User: What is the target, and where does the binder sit?

Reply: It is a bacterial TfoX/Sxy family protein, possibly a single domain. The site spans an N-terminal helix, nearby strands and loops, and a later helical stretch. Every structure and outcome here is computed, and none is measured.

User: The target sequence is: MAVSNTEKEYAMYVVDLMQSIGPVYSKKMFGGYGIFLDGLMFGLIANSVLYLKADKATETDFTERGLEAFSYQKQGKIFKLGYFQAPEETLDNIGEMRDWANKAYSVAIRAANPKKKK

The starting nanobody, numbered sequentially rather than by an antibody scheme, is: QVQLQESGGGLVQAGGSLRLSCAASGRTDSLIALGWFRQAPGKEREFVTAISWRTSSTNYADSVKGRFTISRDNAKNTAYLQMNSLKPEDTAVYYCAGLKRVSRGGGRAEFYWGQGTQVTVSS

Folding the sequences together gives this model.
Amino acid sequence: MAVSNTEKEYAMYVVDLMQSIGPVYSKKMFGGYGIFLDGLMFGLIANSVLYLKADKATETDFTERGLEAFSYQKQGKIFKLGYFQAPEETLDNIGEMRDWANKAYSVAIRAANPKKKK
Amino acid sequence: QVQLQESGGGLVQAGGSLRLSCAASGRTDSLIALGWFRQAPGKEREFVTAISWRTSSTNYADSVKGRFTISRDNAKNTAYLQMNSLKPEDTAVYYCAGLKRVSRGGGRAEFYWGQGTQVTVSS
């Protein structure tokens, strides 16, 4: 038996920790997994790191903790998607995961329905 | 490296009980959580349960809530899975899984796996 680190099982684990916010699911996507609720992506997993969606209203919650933005390089350019590293405590504390996942999902809701966030 | 030593599987009649154990050794300083996945023949591996190594907070898949209980012994770096009211659909290879922090800050973590333990529930 080989010891392995697979992102599929990581995504399953993360989704189970997020059950309290609703029927969260994951989908295999380019380079990793997207994390969805009600058809809205609010999380992603890449290189064994969970990232959560942020906007101007929430990003300082991440940056003040030293959590870095997700970025990737394509054709020599760096692209950022508005996702930040999740705090480590979300990985083993259901209450922390609930709070941070709800924050990210609220960002996804605002992005999908901009008139409602007013 | 984290090493995971499993024990406790076997054959049991429906309605019966089994207890699995998973002892973690090696570089366990950064262990975040310990738990189990399972894989039935012809199916994908699925999450069963995990317990936080820092807080002892637990999480269960819906299919096992109320029947399975995970616990830990801090002094022995060991997790235990008590499986009660077993059903034939619980038949699977159960893999102990350890989630270990790979880098400080920012959520990078990796799963480490035990060898797997067969659990067979006959009707």

With this as the reference, in what direction, if any, would S52L move binding?

Reply: Downward, by prediction. In the binder's CDR2, Ser52 hydrogen-bonds to the side chain and backbone of target Asp92. Leucine gives no reliable bound arrangement, plausibly because it adds bulk and removes the hydroxyl.

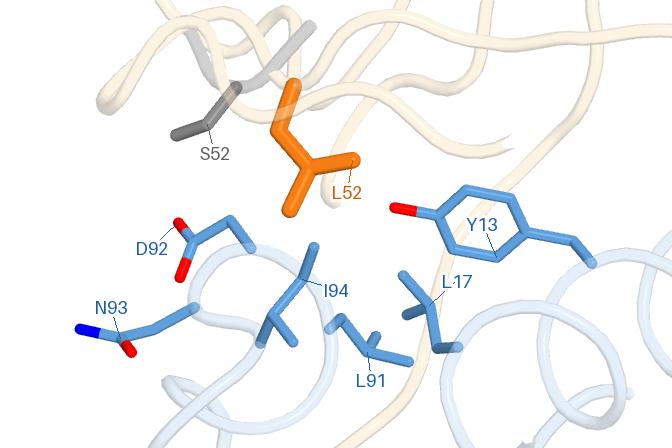
S52L near target Leu91 and Asp92, with the old side chain gray, the new one orange and target residues blue. Only one of the repeated predictions is pictured each time, with dashes for its possible hydrogen bonds; a bond that most other predictions lack is treated as absent in the text.

User: State how R108K alters the interaction.

Reply: It is predicted to diminish. CDR3's Arg108 bonds to the backbone of target Asn47 and lies against Ser48 and Val49. With lysine, the complex cannot be placed with certainty. The charge remains, so arginine's reach and flat guanidinium group may matter.

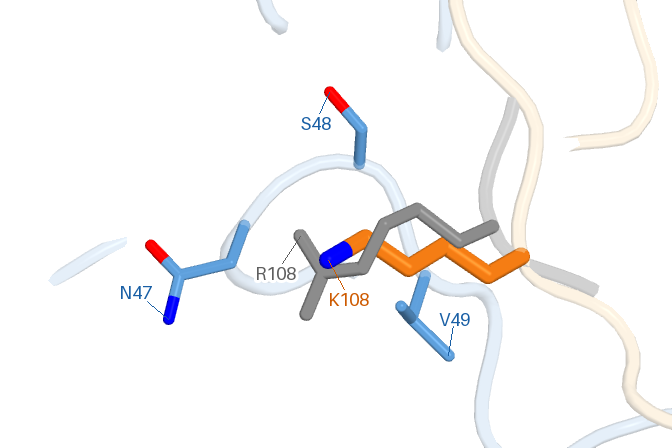
R108K with target Asn47, Ser48 and Val49.

User: Summarise the binding consequence of A109T.

Reply: Reduced binding is expected. Ala109 in CDR3 pairs backbone to backbone with target Ser48. Threonine yields no dependable model, perhaps because this close approach suits a small, nonpolar side chain.

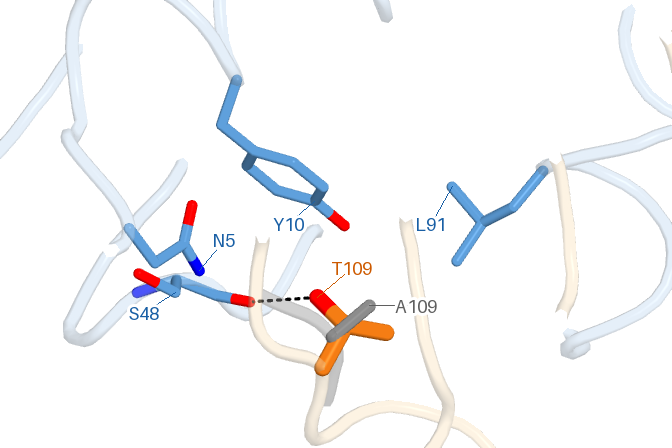
A109T near target Tyr10, Ser48 and Leu91.

User: Which way would F111W move binding?

Reply: Sharply downward, as modelled. CDR3's Phe111 rests against target Glu9 and Tyr13, while its backbone bonds to Asn5. Tryptophan leaves the docking uncertain; its larger ring may not fit against the helix.

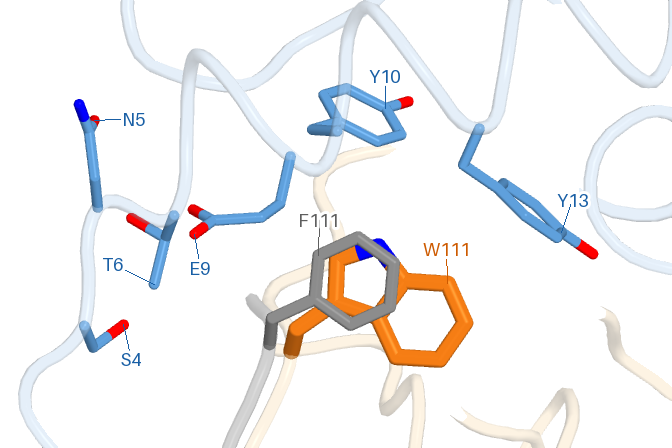
F111W among target Asn5, Glu9, Tyr10 and Tyr13.

User: How does G105S alter the interaction?

Reply: It is predicted to be enhanced. Gly105 in CDR3 only grazes target Glu88, serine just brushes Gln85 instead, and framework Arg45 loses contact with target Glu9. These changes do not explain the gain. The variant becomes the reference.

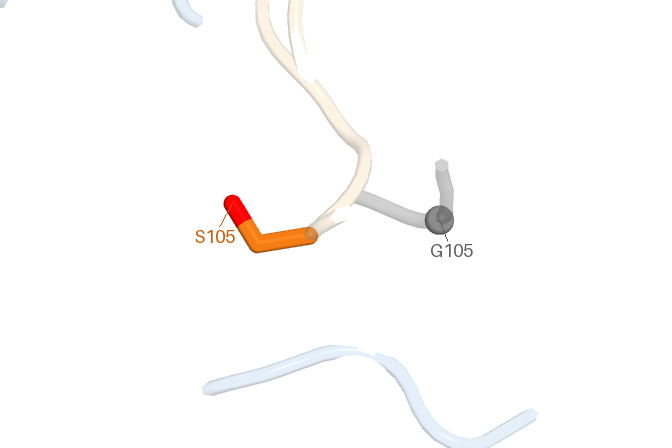
G105S, with the old binder laid onto the new pose and no target residue close enough to draw.

User: What is the binding consequence of A33V?

Reply: Enhanced predicted binding. Ala33 in CDR1 hardly reaches target Tyr13 and Asp92, whereas valine settles against both, probably filling spare room with its extra methyl groups. Binder Arg45 also regains target Glu9. Val33 carries forward.

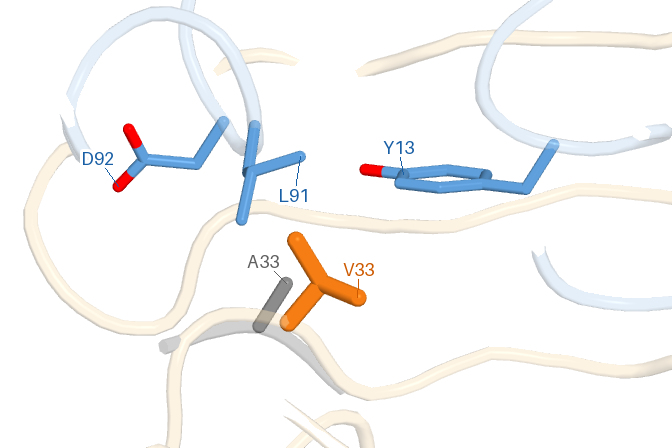
A33V with target Tyr13, Leu91 and Asp92.

User: In what direction would G107A move binding?

Reply: Steeply downward, by prediction. Gly107 in CDR3 skims target Tyr10, Ser48, Val49 and Leu50. Alanine makes backbone hydrogen bonds with Tyr10, Leu50 and Ala86, and nestles against Ala86 and Leu91. However, binder Ile32 loses target Glu88 and Asp92, and binder Leu99 loses target Tyr10. Seating the loop here may cost more elsewhere than it gains.

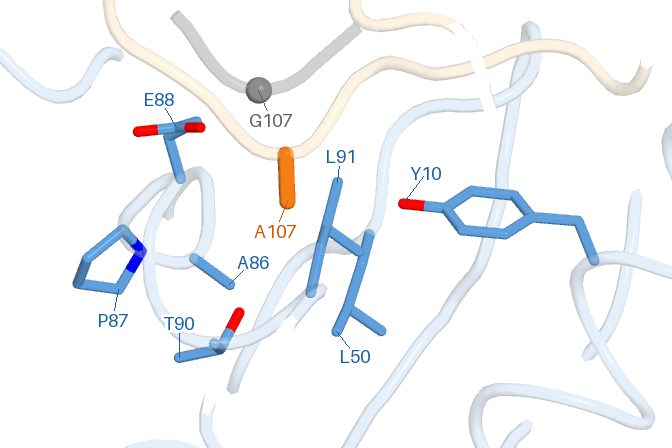
G107A near target Tyr10, Leu50, Ala86 and Leu91.

User: State how S57L, N59Y and L99T together alter the interaction.

Reply: It is predicted to diminish greatly. In CDR2, position 57 trades a faint touch on target Asp92 for contact with Asp16. Tyr59 keeps asparagine's hydrogen bond to Asp16 but lies against Met12 and Asp16 instead of Leu17 and Ile94. In CDR3, Thr99 bonds to Glu9 and keeps Tyr10, but loses leucine's hydrophobic contacts with Tyr13 and Leu91.

The whole binder shifts, taking its Ile32 from target Glu88, Leu91 and Asp92 to Tyr10 and Tyr13. No single substitution can be blamed.

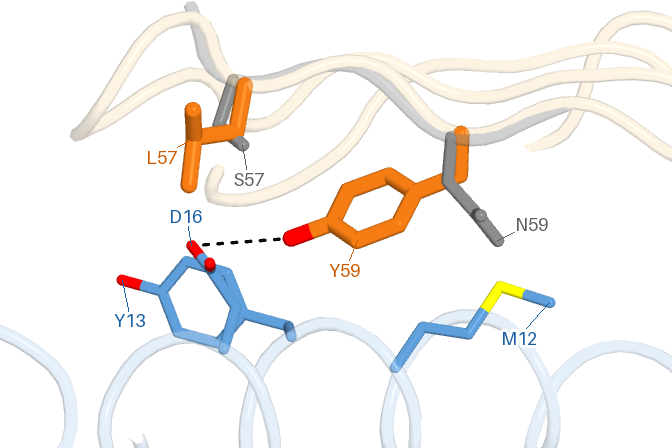
N59Y and S57L with target Met12, Tyr13 and Asp16, the old binder laid onto the new pose.

User: Summarise the binding consequence of S52I.

Reply: Much reduced binding is expected. Binder Ser52 sits against target Asp92 and hydrogen-bonds to it, while isoleucine produces no trustworthy complex. As with leucine, a bulky hydrocarbon seems a poor partner for this carboxylate.

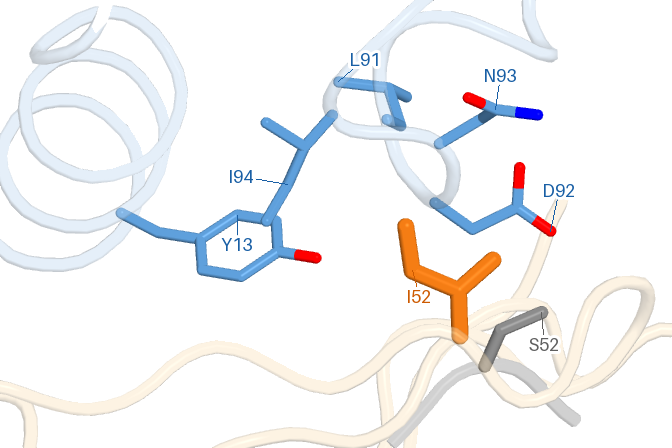
S52I laid onto the earlier design's pose, near target Leu91 and Asp92.

User: Which way would I32N move binding?

Reply: Far downward, as computed. Ile32 in CDR1 lies against target Glu88, Leu91 and Asp92. Asparagine loses Leu91 and scarcely meets the others. Binder Leu99 and Arg108 also lose target Tyr10 and Val49, respectively. A polar amide probably cannot replace the hydrophobic cover on Leu91.

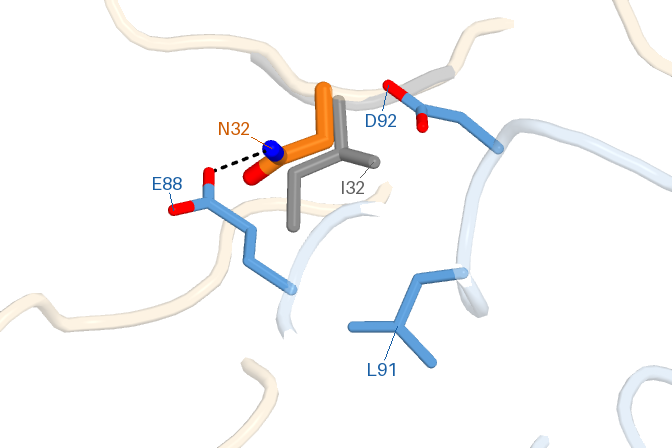
I32N with target Glu88, Leu91 and Asp92.

User: How do W53L, S105G and G106V together alter the interaction?

Reply: It is predicted to be enhanced. Position 53 in CDR2 has no lasting target contact with either side chain. In CDR3, the restored Gly105 exchanges serine's light touch on target Gln85 for backbone hydrogen bonds with Glu88. Val106 rests against Gln85, replacing glycine's backbone bond there.

Binder Ala50 now meets target Tyr13, Thr55 bonds to the backbone of Asp92, and the backbone of Gly107 bonds to Tyr10. Binder Ile32 gives up Glu88 and Asp92, and Val33 gives up Asp92. CDR3 appears better seated, but the credit belongs to the set, which enters the reference whole.

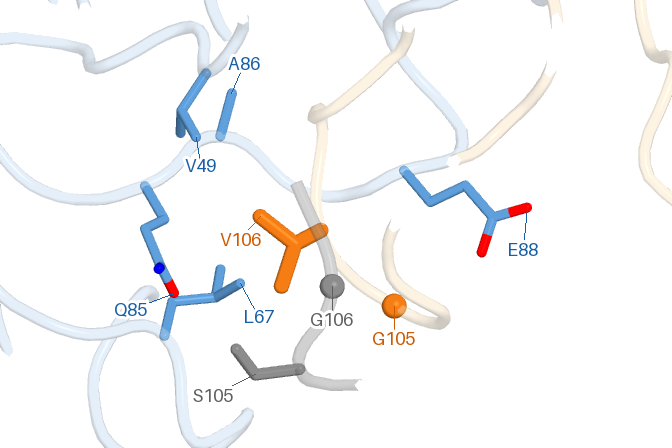
G106V and S105G near target Gln85, Ala86 and Glu88.

User: What is the binding consequence of G107A on this reference?

Reply: Enhanced predicted binding. Binder Gly107 already makes backbone bonds with target Tyr10, Leu50 and Ala86. Alanine keeps them and adds contact with Ala86 and Leu91, although binder Arg108 loses its bond to target Asn47.

The same substitution fared badly in round seven. Now the backbone is already in place and Ile32 has already left Glu88 and Asp92, so the methyl group may fill a gap at little cost. Ala107 carries forward.

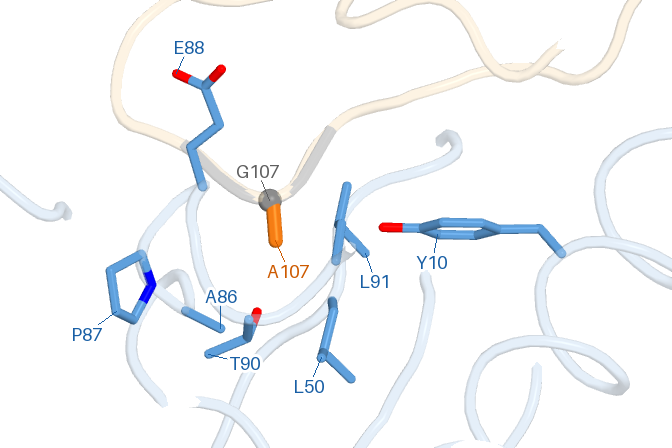
G107A with target Tyr10, Leu50, Ala86 and Leu91.

User: In what direction would A107K move binding?

Reply: Strongly downward, by prediction. Lysine lies against target Leu67 and Gln85, giving up alanine's backbone bonds and its fit against Ala86 and Leu91. Binder Ile32 loses Leu91, Ala50 loses Tyr13, and Gly105 loses its backbone pairing with Glu88. The niche seems too tight and hydrophobic for a long, charged chain.

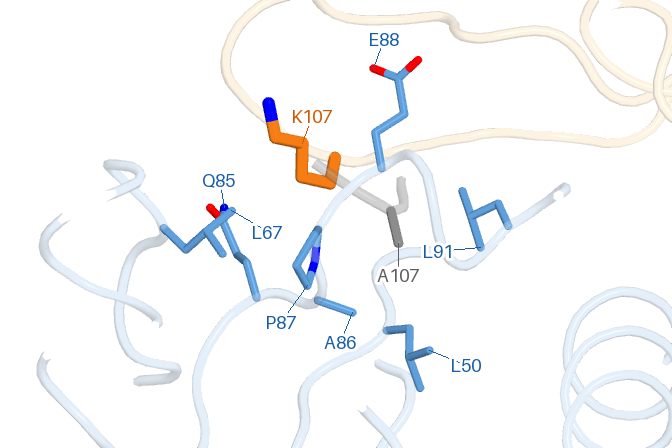
A107K near target Leu67, Gln85, Ala86 and Leu91.

User: State how A109S alters the interaction.

Reply: It is predicted to diminish greatly. Serine keeps binder Ala109's backbone bond with target Ser48, so the contacts do not explain the drop. Since threonine also fared worse, a hydroxyl may be poorly accommodated here.

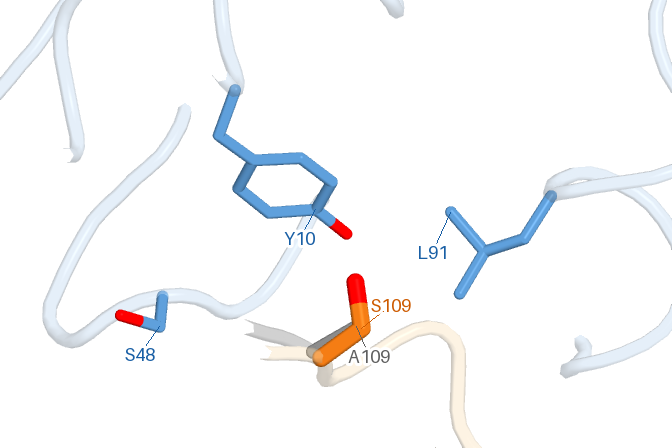
A109S with target Tyr10, Ser48 and Leu91.

User: Summarise the binding consequence of A107W.

Reply: Much reduced binding is expected. Tryptophan leans on target Glu88 and forfeits alanine's contacts with Tyr10, Leu50, Ala86 and Leu91. Binder Gly105 loses its bonds to Glu88, though Arg108 recovers its bond to Asn47. Like lysine, the ring is probably too large for the niche.

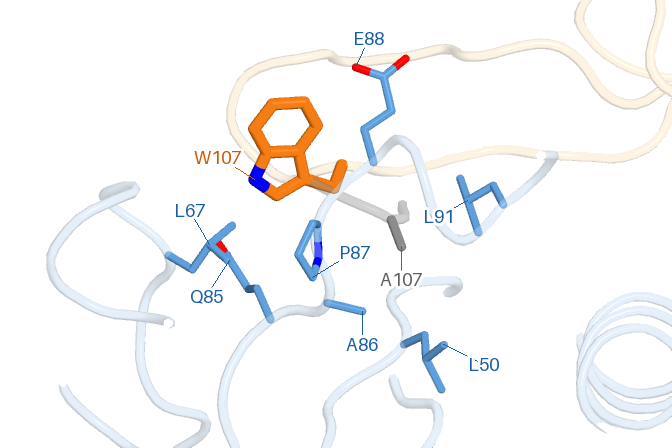
A107W near target Ala86, Glu88 and Leu91.

User: Which way would T58V, G105M and E110Y together move binding?

Reply: Far downward, as modelled. CDR2's Thr58 only brushes target Ile94, and CDR3's Glu110 only brushes Thr6 and Ser48, while Gly105 bonds to Glu88 through its backbone. The variant has no convincing bound arrangement. Methionine might disturb the loop's shape, but its effect cannot be separated from the others.

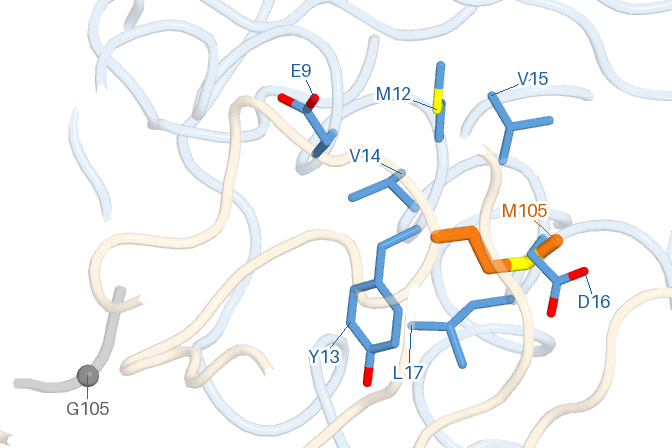
G105M laid onto the earlier design's pose, with target residues including Glu9, Met12, Tyr13 and Asp16.

User: Which design is best overall?

Reply: The one from round twelve, carrying A33V, W53L, G106V and G107A, with position 105 back at glycine. It is predicted to bind far better than the start, and its interface is modelled with confidence.

Its sequence is: QVQLQESGGGLVQAGGSLRLSCAASGRTDSLIVLGWFRQAPGKEREFVTAISLRTSSTNYADSVKGRFTISRDNAKNTAYLQMNSLKPEDTAVYYCAGLKRVSRGVARAEFYWGQGTQVTVSS

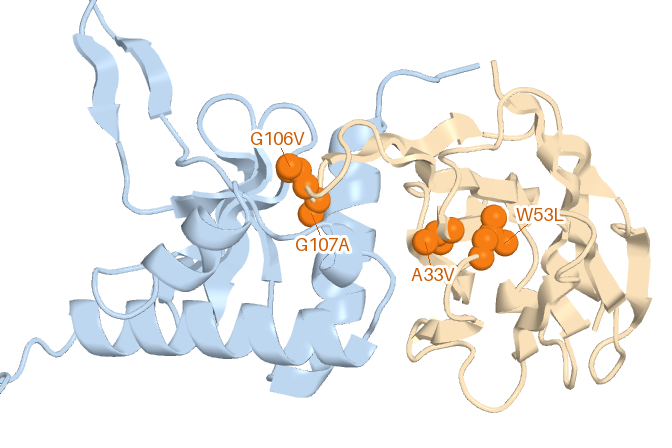
The final complex, with the target pale blue, the binder pale orange and side chains that differ from the start as orange spheres.

User: What does this target want from a binder?

Reply: The predictions favor a closely seated CDR3, whose backbone bonds to target Glu88 through Gly105, to Tyr10, Leu50 and Ala86 through Ala107, and to Ser48 through Ala109. Alanine suits 109, and suits 107 once the loop is in place. Arginine is preferred to lysine at 108.

They also favor hydrophobic side chains of fitting size: binder Ile32 on target Leu91, and binder Val33, Leu99 and Phe111 around target Tyr13. Target Asp92 is best met by the small hydroxyl of Ser52. Framework Phe37, Phe47 and Trp113 cover the N-terminal helix, while salt bridges join binder Arg54 and Arg101 to target Glu88, Arg54 to Asp92, and Glu44 to Lys8, though no round tests these positions.

The predictions argue against bulky hydrocarbons at 52, asparagine at 32, large side chains at 107, hydroxyls at 109 and tryptophan at 111.